The binder covered a surface of a DUF3168 domain-containing protein from Burkholderiales made up of two loops and the strands beside them. A structure prediction model generated all structures and binding outcomes described here, and none was measured.

Target sequence: MASAESVTYGALKALAGGRVYPDVAPASPVKPYIVYQSVGGTDETTFDGADTLQNSRMQVSVWSISRSEAASIIKQVRAALTAEPVQGVPIGAPVSVYEDDTKLYGSQQDFSIWYQE

Starting binder, a 75-residue minibinder: HRVITLPEVANVFQRQGEREARRSGMSLADLRRRFRRIAELDRRYRASGKKDERLRRELDREKTRFYERLRRALQ

This is the structural model for those sequences.
Amino acid sequence: MASAESVTYGALKALAGGRVYPDVAPASPVKPYIVYQSVGGTDETTFDGADTLQNSRMQVSVWSISRSEAASIIKQVRAALTAEPVQGVPIGAPVSVYEDDTKLYGSQQDFSIWYQE
Amino acid sequence: HRVITLPEVANVFQRQGEREARRSGMSLADLRRRFRRIAELDRRYRASGKKDERLRRELDREKTRFYERLRRALQ
């Protein structure tokens, strides 16, 4: 059984020291860490004969106390999610953010990922 | 090597389909119809409880052929 979340976790689980979390990081997380969340998906008719085939727009966020570390890890994320067996498609370029409340640098990248349950 | 999965073909098609259409002269619609036939084989194989060996072999062959065509478009 594969979900968008399980496919994403499987590709990313060795990154950021294994600190890879769906939706929300735990309280006071060890840095760096990765959060991933489905933020949509396409009901693309291209594959309208494969009703178990589904799409997710997966947003992956890397959080770190170091801008360079966040940038480095999001590159590893892109490499992992675009490689076999996932071969997802990046949507746009990574976006740099800073969260003043947590004092963390973020790098975010969306991916289009087809999966089948 | 490993068996190519239907989602993997879909992801590669999403990435490379337009390039393959330009390279080969096939329309994107034609390529979509080809993928749809592979998806139909997958549905039939799953409906057999994944026990129809002849259908499994045909599905794996067609997935691989289509996948390799799309990968060549990268070059």

One target loop ran from T45 to T52 and the other from E84 to V89, while the strands contributed L53 and S112 to Q116. The binder's first helix lay against the strands and reached both loops. Its third helix met the T45 to T52 loop, and its fourth approached E84 and Q87. A script chose the replacements, and each candidate was built on and compared with the best design so far, called the template. Replaced residues always belong to the binder.

## Candidate 1: D60->H

D60, in the fourth helix, had no stable contact with the target. The D60->H variant was predicted to be a weaker binder than the template and was not kept. It could not be placed reliably on the target. The replacement removed a negative charge, but the contacts did not explain the decline.

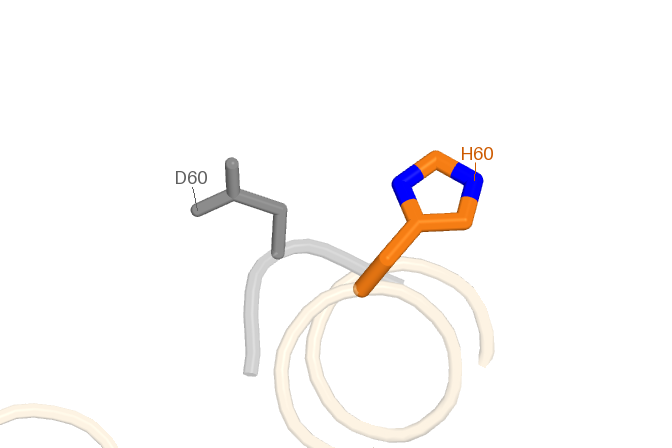
D60->H laid onto the template's pose, with the old side chain gray and the new one orange; target residues, blue in the close-ups, are too distant to appear here. Each close-up shows one of several predicted models, with close polar atoms joined by dashes; only those that persist from model to model count as bonds in the text.

## Candidate 2: K63->L

K63, also in the fourth helix, made no lasting target contact. K63->L was predicted to be beneficial for binding, and the candidate became the template. L63 also stayed off the target, but binder N11 gained packing against target I113, and binder R36 against target D48. Leucine favors helices and may have steadied the binder's fold, an indirect effect.

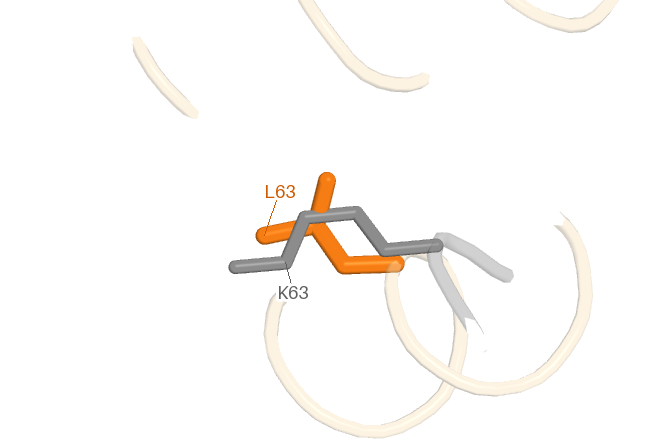
K63->L, with no target residue near enough to be drawn.

## Candidate 3: A47->E and R71->K

Binder A47, in the third helix, lay away from the target, and R71, in the fourth, grazed target E84. Carrying A47->E and R71->K, the binder was improved in predicted binding, and both replacements entered the template. E47 made no stable contact, and K71 kept a positive charge just within reach of E84. The contacts offered no explanation, and neither replacement could be credited alone.

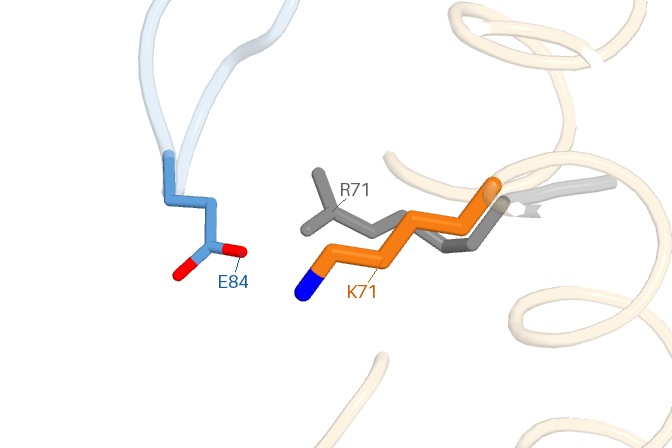
R71->K beside target E84.

## Candidate 4: L31->A and A39->L

In the third helix, L31 had no regular target contact, while A39 packed against target A50. With L31->A and A39->L, the modelled grip on the target loosened greatly, and the template stayed. No dependable binding position emerged. Leucine may have crowded the loop around A50, or shortening L31 may have disturbed the binder's own packing.

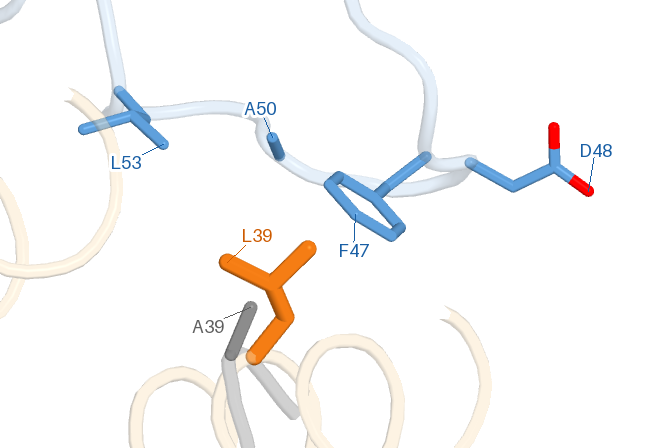
A39->L with target F47, D48, A50 and L53.

## Candidate 5: N11->R, R43->Y and Y67->D

N11, in the first helix, hydrogen-bonded to the backbone of target V86 and W114 and packed against Q87, G88, I113 and W114. Binder R43 brushed target D51, and binder Y67 hydrogen-bonded to E84 and Q87. Computationally, the binder carrying N11->R, R43->Y and Y67->D bound very unfavorably compared with the template and was dropped.

Its position on the target was uncertain. Arginine probably could not reproduce the short backbone bridge made by asparagine, and aspartate brought a negative charge toward E84, but the individual effects were not separated.

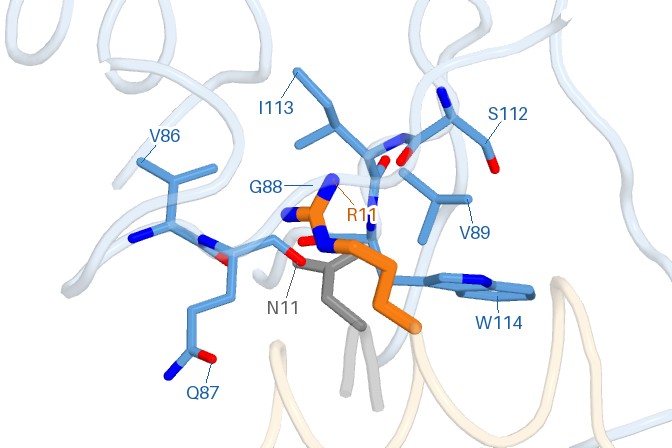
N11->R laid onto the template's pose, with target V86 to V89 and S112 to W114.

## Candidate 6: L31->A, A39->L and D60->H

Of the three residues replaced, only A39 touched the target, at A50. The variant with L31->A, A39->L and D60->H was predicted to be a much weaker binder than the template and was discarded. The model found no convincing placement. Adding histidine at position 60 thus did not rescue the pair from candidate 4.

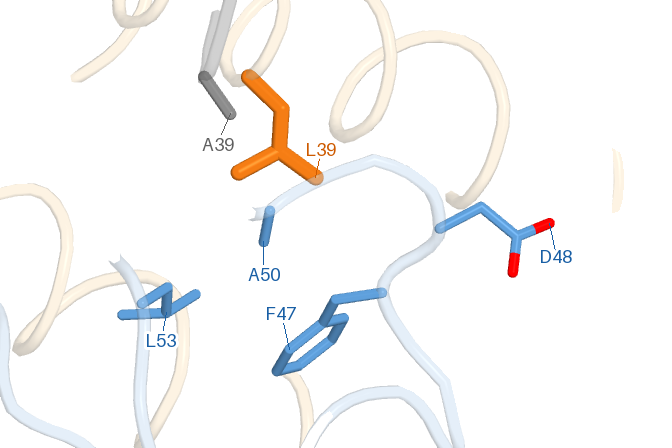
A39->L near target F47, D48, A50 and L53.

## Candidate 7: L6->I and F13->I

In the first helix, L6 packed against target L53 and F13 against target F47. Together, L6->I and F13->I were predicted to be highly detrimental to binding, and neither was kept. The complex could not be modelled reliably. Isoleucine is hydrophobic, but it branches close to the backbone and lacks a ring, so it may have fitted these nonpolar partners poorly at either position.

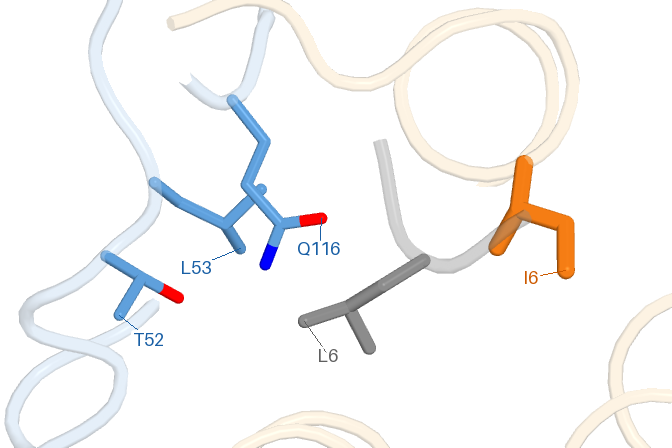
L6->I laid onto the template's pose, with target T52, L53 and Q116.

## Candidate 8: A10->D

A10, in the first helix, sat against target F47, L53 and W114. Carrying A10->D, the binder was severely impaired in predicted binding, and the template was retained. No trustworthy arrangement of the two proteins was found. Aspartate would have had to give up its surrounding water to enter this hydrophobic patch, with no positive partner among those residues, which probably accounted for the loss.

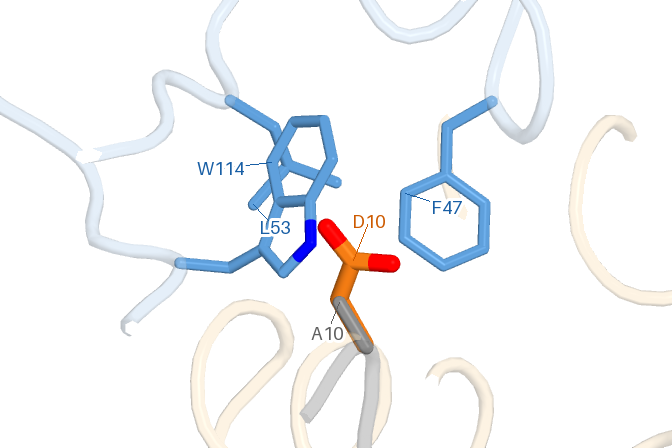
A10->D laid onto the template's pose, with target F47, L53 and W114.

## Candidate 9: D30->E, L31->A and A39->L

D30 and L31, in the third helix, were clear of the target, whereas A39 rested on target A50. With D30->E, L31->A and A39->L, the computed grip loosened sharply, and the candidate was set aside. Its placement was again unresolved. Lengthening the acidic side chain at position 30 did not offset the other two replacements.

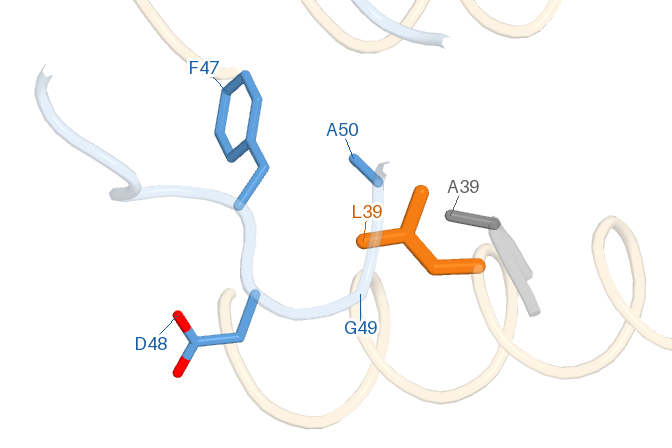
A39->L with target F47, D48, G49 and A50.

## Candidate 10: A39->L

Here A39, which packed against target A50, was replaced alone. Computationally, the binder carrying A39->L bound far less favorably than the template and was not adopted. L39 still touched A50, but binder P7 lost its packing against target L53, and binder R36 against target D48. Leucine was probably too long to let the helix settle against the loop. This replacement could have been enough to explain candidates 4, 6 and 9.

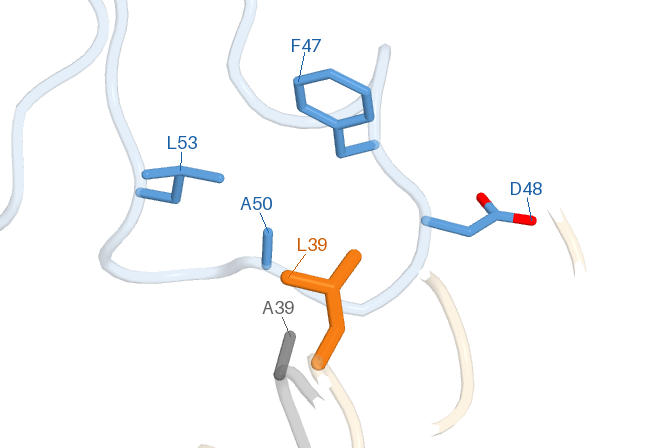
A39->L among target F47, D48, A50 and L53.

## Candidate 11: Q16->F, L31->A and D60->H

Q16, in a loop after the first helix, had no stable target contact, nor did L31 or D60. The variant with Q16->F, L31->A and D60->H was predicted to be a much stronger binder and became the template, keeping all three.

None of the new side chains engaged the target. However, binder Q14 gained a hydrogen bond to the backbone of target S112 and packing against W114, and binder R15 bonded to the backbone of Q87. Binder R36 lost its packing against D48. Internal repacking may have seated the first helix better, though no single replacement could be credited. D60->H had been unfavorable alone in the starting design, so its effect may have depended on context.

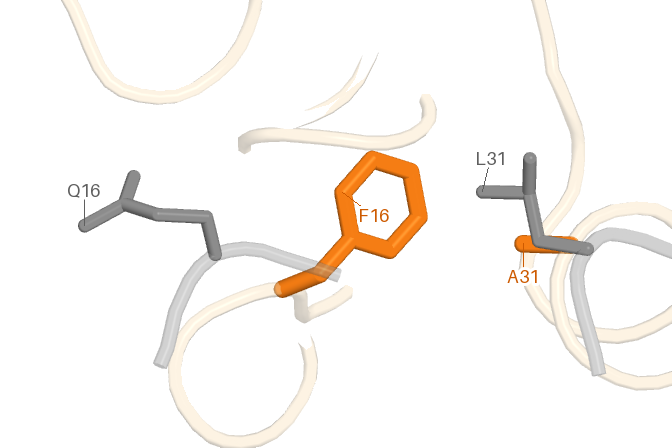
Q16->F and L31->A, with no target residue near enough to be drawn.

## Candidate 12: E8->R, F35->L and Y67->F

E8, in the first helix, lay near the like charge of target E84, packed against P85 and Q87, and hydrogen-bonded to Q87. Binder F35 packed against target F47 and L53, and binder Y67 hydrogen-bonded to E84 and Q87. In combination, E8->R, F35->L and Y67->F were predicted to be strongly detrimental and were not carried forward.

No reliable complex was obtained. Any benefit of placing a positive charge near E84 may have been outweighed by losing the hydroxyl of Y67, the ring of F35 or the bond from E8 to Q87.

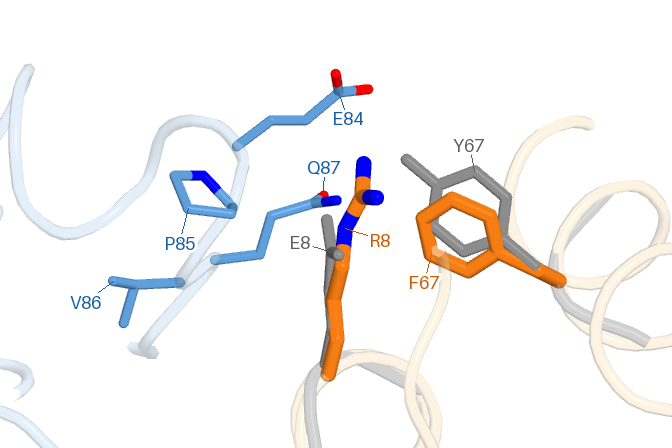
E8->R and Y67->F laid onto the template's pose, with target E84, P85, V86 and Q87.

## Candidate 13: R32->Y and F35->M

In the third helix, R32 hydrogen-bonded to and packed against target T46, while F35 covered target F47 and L53. Carrying R32->Y and F35->M, the binder was impaired in predicted binding, and the template stood. Y32 made no lasting contact, M35 retained F47 but not L53, and binder A10 lost its packing against F47. Both replacements reduced coverage of this region, so either could have contributed.

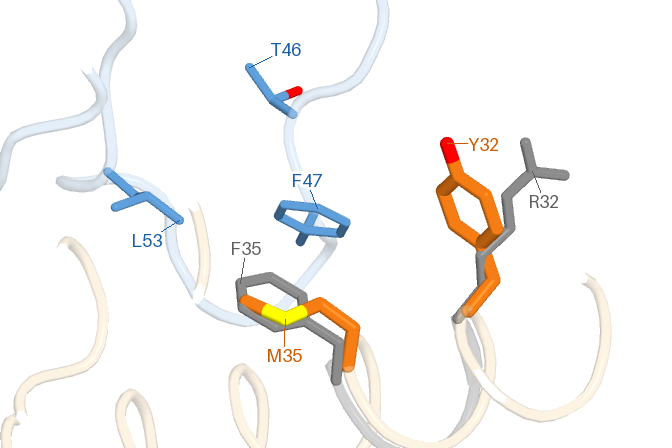
R32->Y and F35->M with target T46, F47 and L53.

## Candidate 14: R2->Y, R15->Y and Y67->S

R2, near the binder's N terminus, formed a salt bridge with target E84. Binder R15 hydrogen-bonded to the backbone of Q87 and G88 and packed against V89, and binder Y67 bonded to E84 and Q87. With R2->Y, R15->Y and Y67->S, the modelled grip loosened greatly, and the candidate was dropped.

Its binding position could not be established. Tyrosine lacks arginine's charge and serine lacks tyrosine's reach, so several polar links to the same loop were probably lost together.

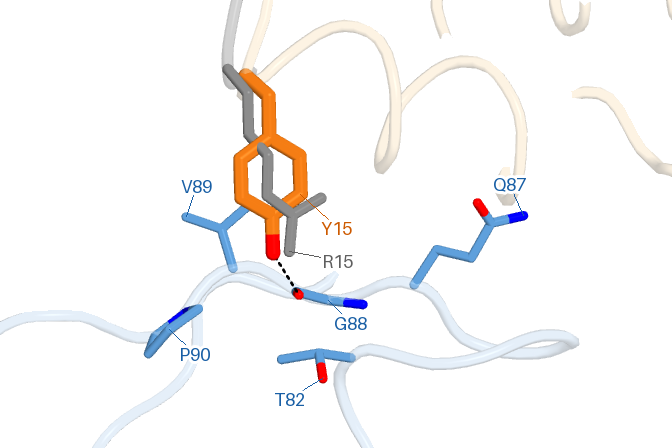
R15->Y with target T82, Q87, G88, V89 and P90.

## Candidate 15: L6->Y and V12->I

In this template, L6 only skimmed target A50 and Q116, and V12, also in the first helix, packed against Q87. Computationally, the binder carrying L6->Y and V12->I bound unfavorably compared with the template and was not kept.

Y6 packed against target L53, and I12 stayed on Q87. Binder R2, R15 and D42 gained contacts with target P85, T82 and T52, respectively, but binder R32 lost its packing against T46, and K71 its hydrogen bond to Q87. The larger side chains may have shifted the binder, although these mixed changes did not clearly explain the decline.

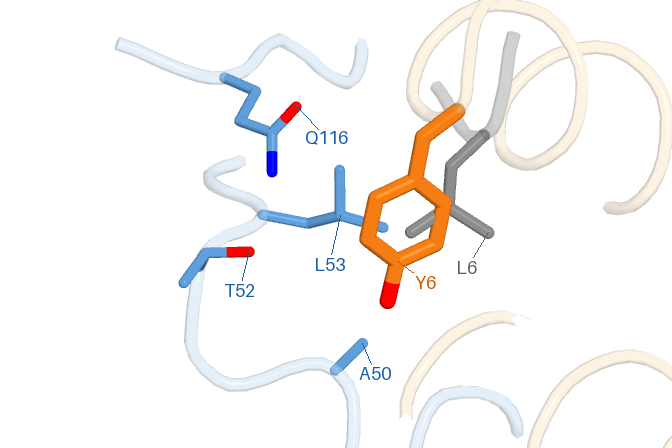
L6->Y with target A50, T52, L53 and Q116.

## Candidate 16: A39->V

A39 still packed against target A50 in the template. The A39->V variant was predicted to be about the same in binding, so alanine remained. V39 only grazed target D48, and binder P7 lost its packing against L53. That loss had also accompanied leucine, so it was unlikely to explain leucine's large penalty. The site appeared to tolerate the shorter valine without gaining from it.

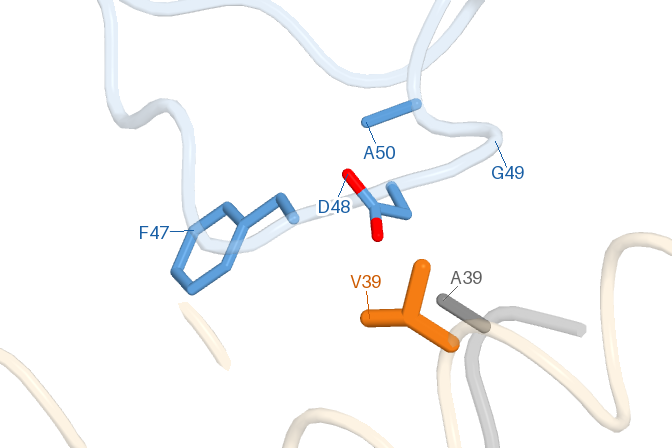
A39->V with target F47, D48, G49 and A50.

## Candidate 17: A10->G

The methyl group of A10 packed against target F47, L53 and W114. A10->G was predicted to be detrimental to binding and was not adopted. G10 made only faint contact with F47 and W114, and binder R15 lost its bond to the backbone of Q87. Glycine probably left a gap and made the helix more flexible. With the larger penalty for aspartate, this suggested a preference for a small nonpolar side chain.

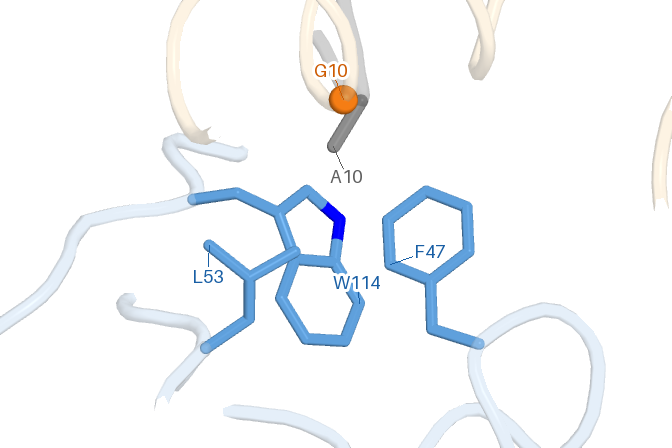
A10->G with target F47, L53 and W114.

## The resulting design

Candidate 11 was the best design overall, with a confidently modelled interface and far better predicted binding than the start. It carried Q16->F, L31->A, A47->E, D60->H, K63->L and R71->K. Of these, only K71 held a steady target contact, a hydrogen bond to Q87, so the gains were probably largely indirect.

Final sequence: HRVITLPEVANVFQRFGEREARRSGMSLADARRRFRRIAELDRRYRESGKKDERLRRELHRELTRFYERLKRALQ

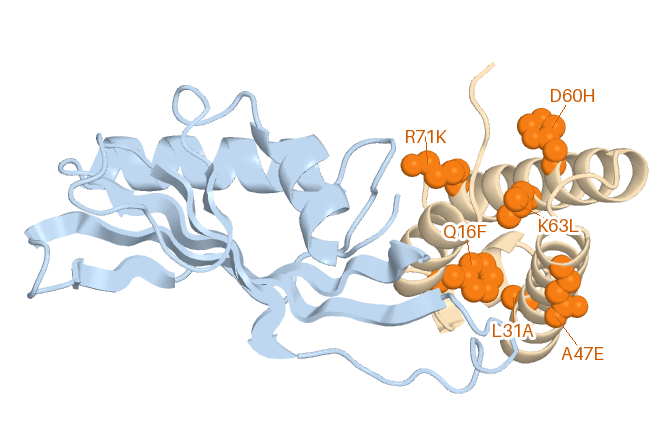
The final complex, with the target pale blue, the binder pale orange and side chains that differ from the start as orange spheres.

## What the target favored

The predictions favored close nonpolar packing against target F47, L53 and W114, supplied by a small alanine at binder position 10, phenylalanines at 13 and 35, and P7 on L53. Opposite target A50, position 39 suited alanine or valine. The evidence was clearest at positions 10 and 39, which were varied alone.

Around this patch, the best model relied on polar side chains. Binder N11 bridged the backbone of target V86 and W114, Q14 bonded to S112, and R15 to the backbone of Q87 and G88. R2 paired with target E84, Y67 bonded to E84 and Q87, and E8 and K71 also bonded to Q87. From the third helix, R32 and R36 held the loop at T45 and T46, and D42 bonded to Q116. These residues were replaced only in combinations or not at all, so their individual importance remained uncertain.

The predictions argued against aspartate or glycine at position 10, leucine at 39, and combinations that removed the aromatic packing on target F47 or the polar links to the E84 to V89 loop. They favored preserving those contacts while varying the supporting positions behind them.